Q: What are the target and the starting design?

A: The target is glycine cleavage system H protein from Acidobacteriota: MGNNPNDIIKVTVDKFIFTFPVGLRYSDSGLWIRLEEGLARVGLSDFAQQRNGDIAFANLPDMGSLVDAGDEIASIETVKVNISLPSPLKGRIVETNSALEDSPELINQDPYGSGWMVVLEVEGLEQEIGKLLDADAYARIAQQQADAELKL

The starting design is a 92-residue minibinder: LDLYRFLFERAGEIRRDPELAVRVLMMLFFRIARIEDRGIMFERAALFQELVRRMVGDDEDAREKAERLKRNLIRKYREKFGPSEELERLLQ

All structures and outcomes here come from a structural model, so they are plausible predictions that no measurement has verified.

Q: How does the binder sit?

A: From its second helix, Met26 and Phe30 lie against the target's Ala56 and Val79, and Arg23 hydrogen-bonds to the Val79 backbone. From its fourth helix, Lys65, Arg68 and Leu69 gather around the target's Phe57, while Arg71, Arg75 and Lys76 pair with the target's acidic Asp102 and Glu105.

Q: The first step is L69A, at a leucine resting on the target's Phe57. What happens?

A: It scores far below the parent sequence, meaning the best design so far, and is dropped. The model cannot place the binder with confidence. Alanine is probably too short to cover the aromatic ring.

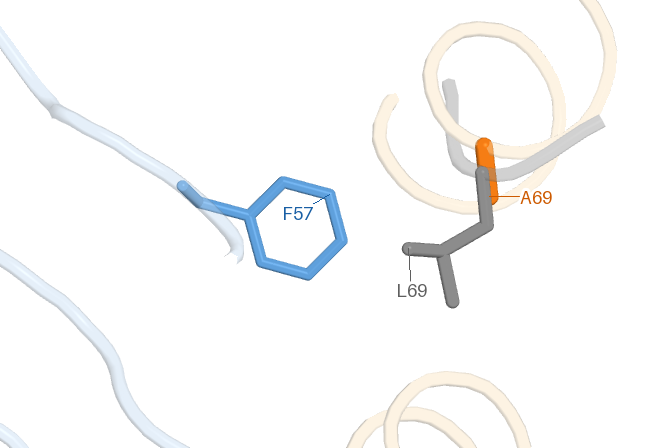
L69A beside the target's Phe57, with the old side chain gray, the new one orange and target residues blue. In every panel, a dashed line is a polar contact in that particular model; the text counts only contacts that most of the models share.

Q: What about N72R? The asparagine only grazes the target's Asp102, Pro104 and Glu105.

A: This is more likely to bind, by the model, and becomes the parent sequence. Arg72 lies against Asp102 and Pro104, forms a salt bridge with Glu105 and hydrogen-bonds to the target's Ala56 backbone. Its longer reach seems to outweigh contacts that the binder's Arg68 and Arg75 lose with the target's Ala58 and Ser103.

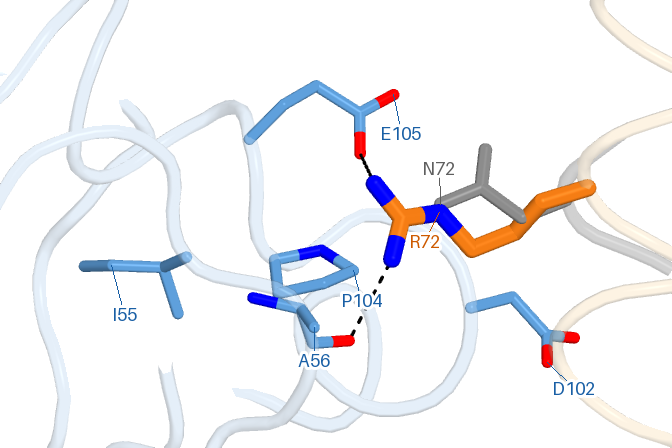
N72R among the target's Ala56, Asp102, Pro104 and Glu105.

Q: Next is R15K/R23K. Arg15 has no steady target contact, while Arg23 now hydrogen-bonds to the target's Asn82 and the backbone of Thr78 and Val79.

A: The pair scores above the parent sequence, and both are kept. Lys15 stays clear of the target. Lys23 retains the bonds to Thr78 and Asn82 and leans on Val79 instead of bonding to it. Lysine may fit this turn better, though the two changes share the result.

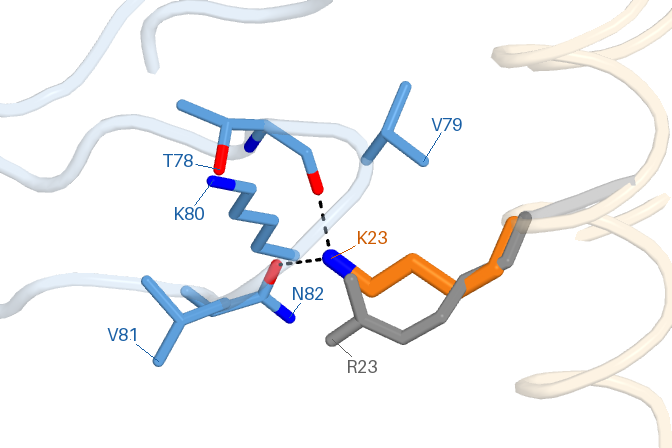
R23K near the target's Thr78, Val79 and Asn82.

Q: And E88K, at a fifth-helix glutamate with no lasting target contact?

A: It scores about level with the parent sequence and is not kept. The lysine makes no steady contact either, so the charge here appears to matter little.

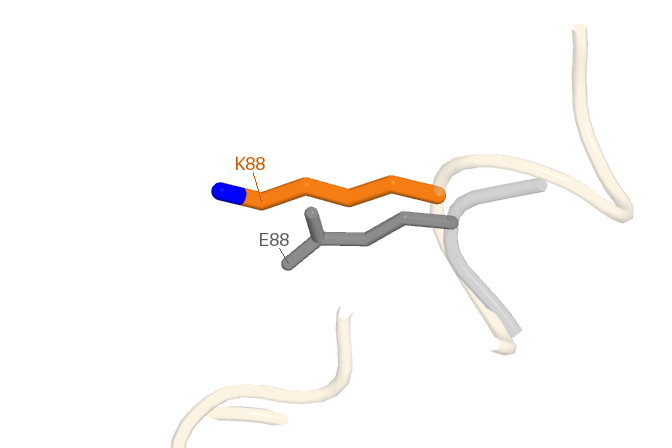
E88K, with no target residue close enough to draw.

Q: How does K23L/R72F fare? Lys23 bonds to the target's Thr78 and Asn82, and Arg72 meets its Ala56, Pro104 and Glu105.

A: By the model, it is much less likely to bind. Leu23 still touches Val79 and Phe72 lies on Pro104 and Glu105, but neither side chain can hydrogen-bond. The salt bridges from binder positions 72 and 76 to Glu105 also disappear. Lost polar contacts may be the cost, but either change could be responsible.

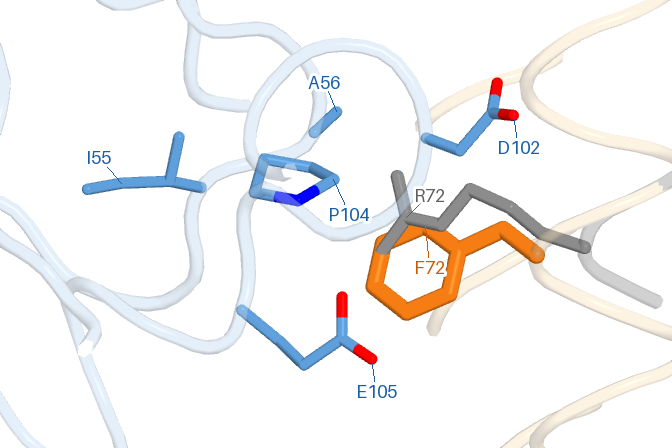
R72F by the target's Ala56, Pro104 and Glu105.

Q: K23Y/M26L/F30L alters the second helix. Lys23 holds the target's Thr78 and Asn82, Met26 covers its Ala56, Phe57 and Val79, and Phe30 meets its Asp54, Ala56 and Val79.

A: The variant scores far below the parent sequence, with no reliable placement on the target. This patch may need closely matched shapes, since keeping positions 26 and 30 hydrophobic does not suffice here. The changes cannot be judged separately.

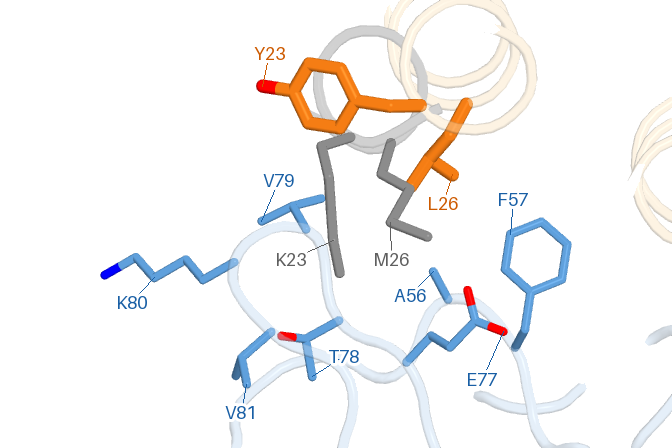
M26L and K23Y facing the target's Ala56, Phe57, Thr78 and Val79.

Q: What of V22S/R75S? Val22 brushes the target's Phe57, and Arg75 now bonds to its Asp102 backbone and pairs with Glu105.

A: This one is far less likely to bind, by the model. Neither serine keeps a steady contact, and the binder's Arg68 loses a hydrogen bond to the target's Glu101 backbone. Serine probably cannot span the gap that Arg75 crosses, though Val22 may matter too.

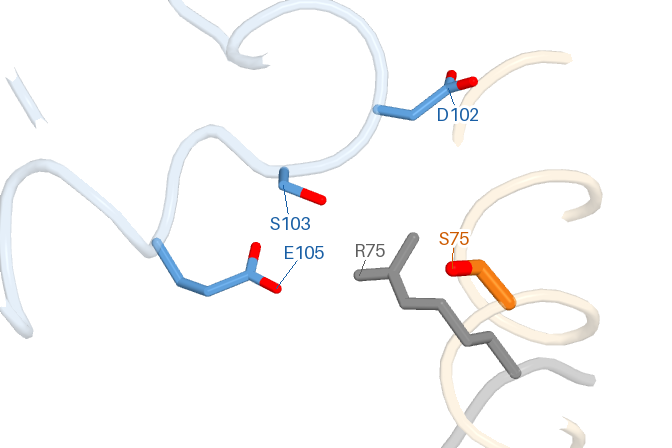
R75S opposite the target's Asp102, Ser103 and Glu105.

Q: Then comes L1P/M41F/K76I. Leu1 and Met41 lie away from the target, while Lys76 has a salt bridge with its Glu105.

A: It scores above the parent sequence, and all three changes carry forward. None of the new residues steadily touches the target, although the binder's Arg68 now rests on the target's Glu101. The contacts do not readily explain the gain. The Lys76 bridge seems dispensable, perhaps because Arg72 and Arg75 already engage Glu105.

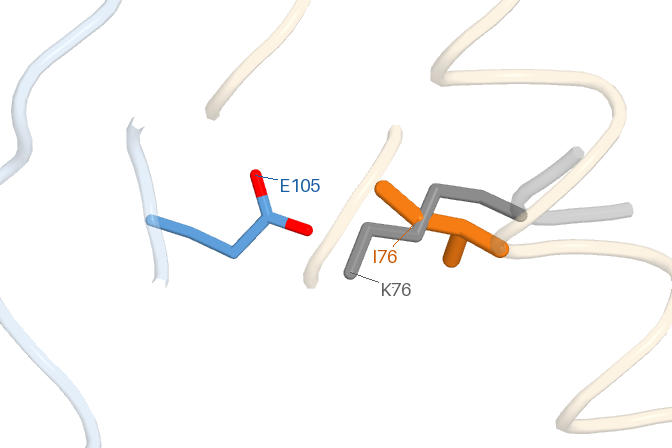
K76I near the target's Glu105.

Q: How about E64M/R71M/R75F? Glu64 sits near the target's like-charged Glu101, Arg71 pairs with its Asp102, and Arg75 holds Asp102 and Glu105.

A: The model rates it less likely to bind. All three new side chains lack steady target contacts, and the binder's Met26 and Arg68 lose touch with the target's Thr78 and Glu101, respectively. Any relief from repulsion is probably outweighed by losing the arginines' salt bridges.

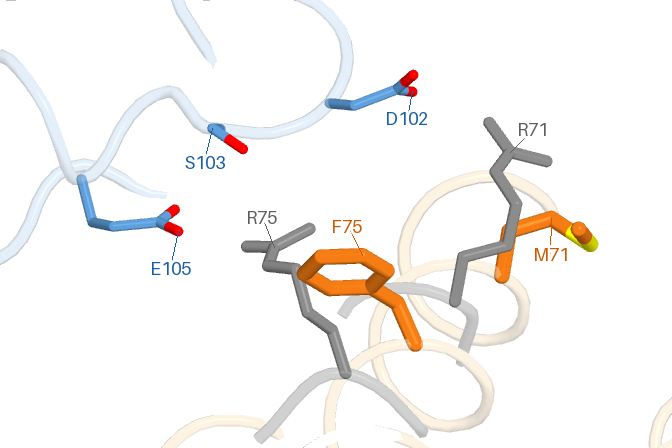
R75F and R71M beside the target's Asp102, Ser103 and Glu105.

Q: In F30L/L69F, Phe30 starts on the target's Asp54, Ala56 and Val79, and Leu69 on its Phe57. Does the swap matter?

A: It scores well below the parent sequence, by a large margin. Leu30 reaches only Asp54, while Phe69 touches Ala56 and Phe57. A ring at position 69 apparently cannot make up for uncovering Val79 at position 30, and it may itself be too bulky.

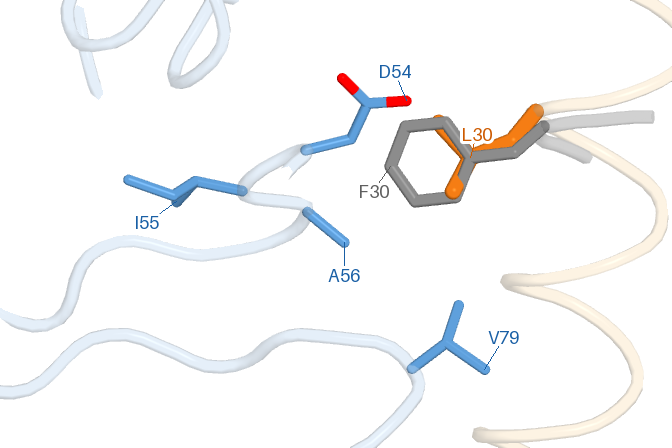
F30L over the target's Asp54, Ala56 and Val79.

Q: What does K23R/R75Q do? Lys23 contacts the target's Thr78, Val79 and Asn82, and Arg75 its Asp102 and Glu105.

A: The result scores below the parent sequence. Arg23 bonds to the target's backbone at Val79 and Lys80 instead of to Thr78 and Asn82, and the binder's Met26 loses the target's Glu77 and Thr78. Gln75 makes no steady contact. Both the shift at position 23 and the missing charge at 75 could contribute.

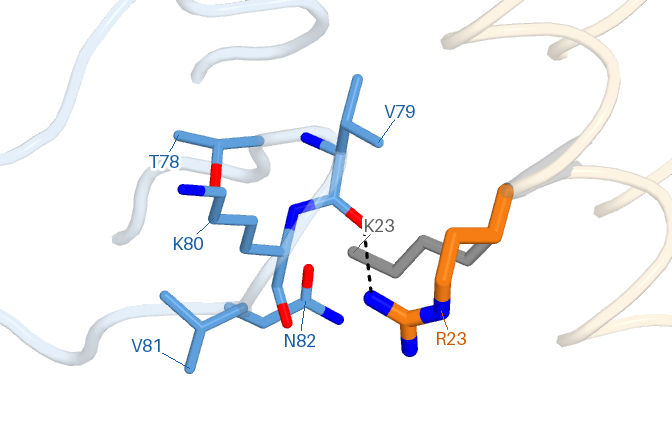
K23R along the target's Thr78, Val79, Lys80 and Asn82.

Q: And R34G, where the arginine has no stable contact with the target?

A: By the model, it is about as likely to bind as before, so the parent sequence stands. Gly34 also stays out of contact, suggesting that the interface needs no side chain here.

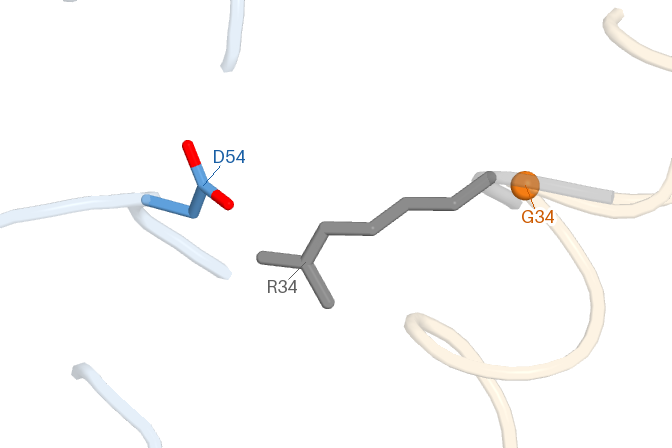
R34G near the target's Asp54.

Q: K65L replaces a lysine that lies on the target's Phe57 and pairs with its Glu77. What follows?

A: The design becomes much less likely to bind, by the model, and has no convincing bound arrangement. Lysine offers a hydrocarbon stem to the ring and a positive tip to the acid. Leucine is shorter, branched and uncharged, so it probably cannot do both jobs.

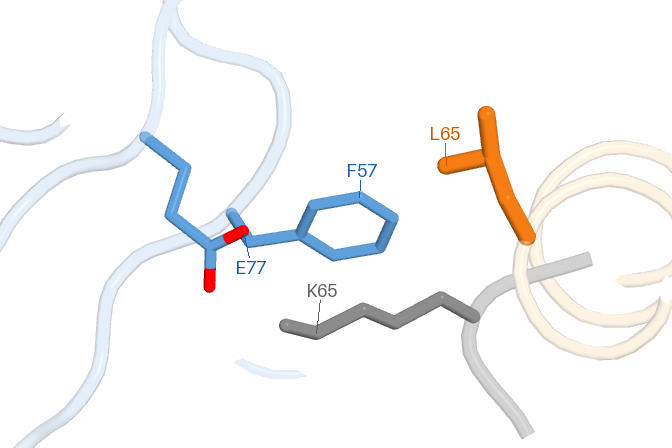
K65L beside the target's Phe57 and Glu77.

Q: What about V22E/F30V/L69V? Val22 skims the target's Phe57, Leu69 presses on it, and Phe30 covers the target's Asp54, Ala56 and Val79.

A: It scores far below the parent sequence, and the model is unsure where the binder sits. The smaller valines likely leave gaps, while Glu22 would bring a charge close to the ring. No single change can be blamed.

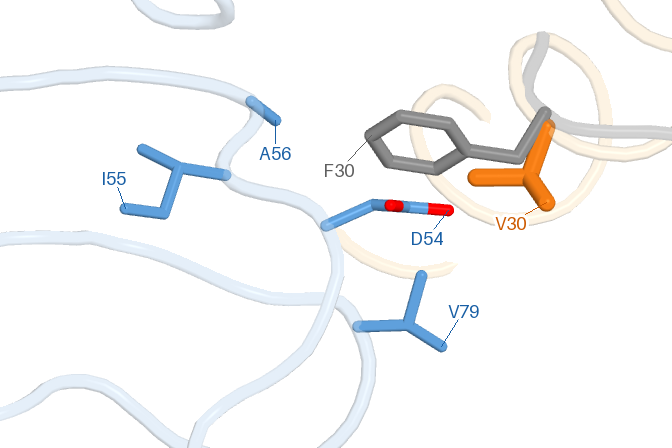
F30V, laid onto the earlier design's pose, by the target's Asp54, Ala56 and Val79.

Q: R72M comes next. Arg72 bonds to the target's Ile55 and Ala56 backbone, touches Pro104 and pairs with Glu105.

A: The variant scores much the same as the parent sequence and is not adopted. Met72 lies on the target's Asp102 and Pro104 without any of those polar bonds. This suggests that arginine's earlier gain over asparagine owes more to a long, flexible side chain filling the space than to charge.

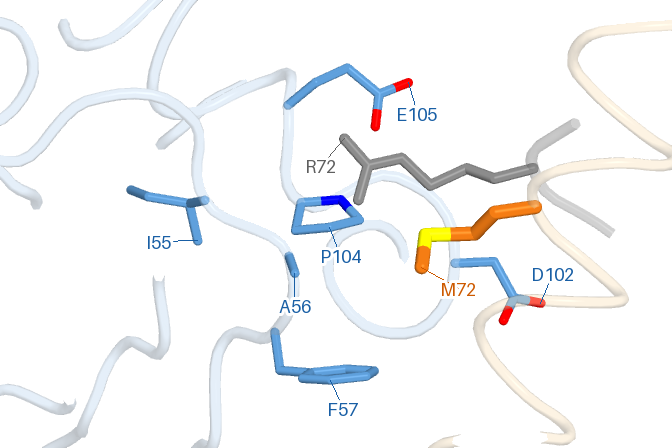
R72M among the target's Ile55, Ala56, Asp102, Pro104 and Glu105.

Q: How does K23F/E64F turn out? Lys23 bonds to the target's Thr78 and Asn82, and Glu64 is close to its Glu101.

A: It is less likely to bind, by the model. Phe23 merely grazes the target's Val79, and Phe64 has no steady contact. The binder's Arg68 gains a salt bridge with Glu101, but that apparently does not offset the loss of the lysine's hydrogen bonds.

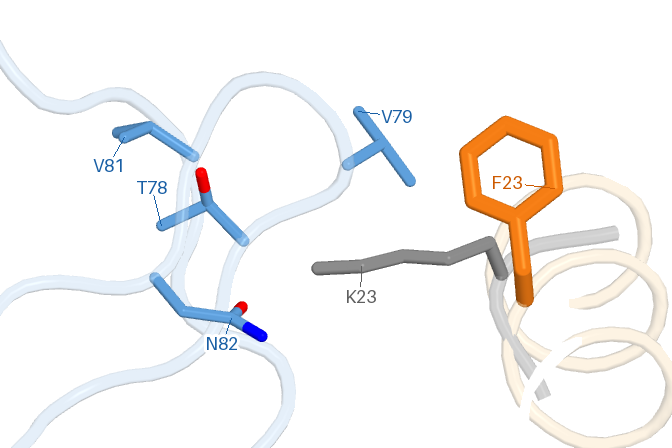
K23F near the target's Thr78, Val79 and Asn82.

Q: And R34H/R68H/R75M? Arg34 is free of steady contacts, Arg68 meets the target's Phe57 and Glu101, and Arg75 holds its Asp102 and Glu105.

A: This scores far below the parent sequence. His34 brushes the target's Asp54, and His68 preserves the arginine's contacts. Met75 touches Asp102 but loses the Glu105 bridge, and the binder's Arg71 no longer pairs with Asp102. Reduced positive charge opposite these acids is a plausible cause, though no change is isolated.

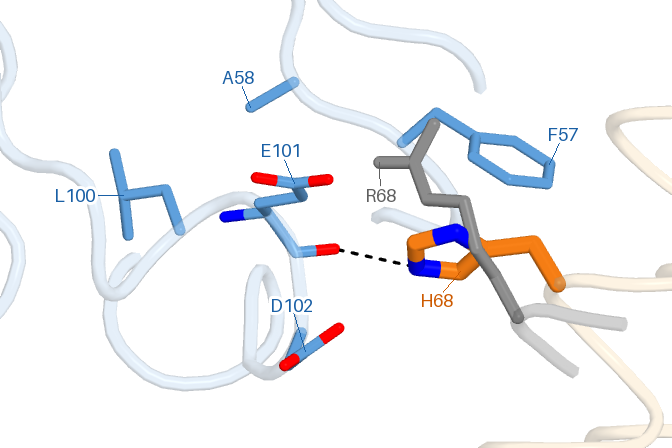
R68H by the target's Phe57, Glu101 and Asp102.

Q: Which design is best overall?

A: The one carrying L1P/R15K/R23K/M41F/N72R/K76I, which scores far above the start and has a confidently predicted interface: PDLYRFLFERAGEIKRDPELAVKVLMMLFFRIARIEDRGIFFERAALFQELVRRMVGDDEDAREKAERLKRRLIRIYREKFGPSEELERLLQ

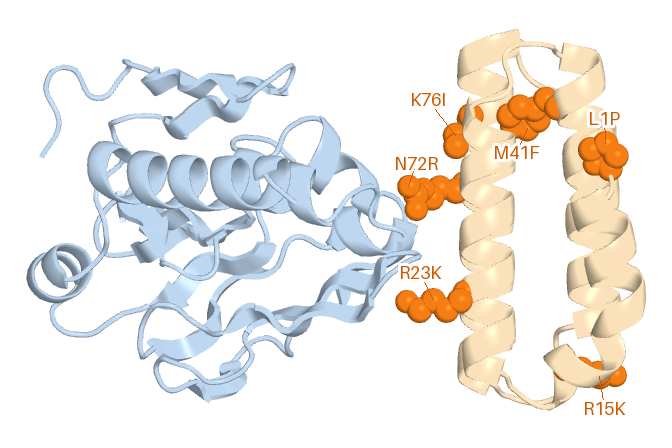
The final complex, with the target pale blue, the binder pale orange and side chains that differ from the start as orange spheres.

Q: What does this target want from a binder?

A: The predictions favor close cover of the target's Ala56, Phe57 and Val79 by the binder's Met26, Phe30, Lys65, Arg68 and Leu69. The clearest evidence is for Leu69, where alanine seems too small, and Lys65, which also pairs with the target's Glu77. Every variant lacking Phe30 scores far lower, though always with other changes present.

Around that center, the model prefers lysine at binder position 23, bonding to the target's Thr78 and Asn82, and a long, flexible side chain at 72, either arginine or methionine, against the target's Pro104. It also favors the binder's Arg71 and Arg75 opposite the target's Asp102 and Glu105, although the support for positions 23, 71 and 75 comes only from combined changes. Positions 34 and 88 tolerate the changes tried, and 76 needs no charge.

The predictions argue against shrinking the side chains over the hydrophobic patch, putting hydrophobic residues at 23 or 65, and removing the positive charge at 75.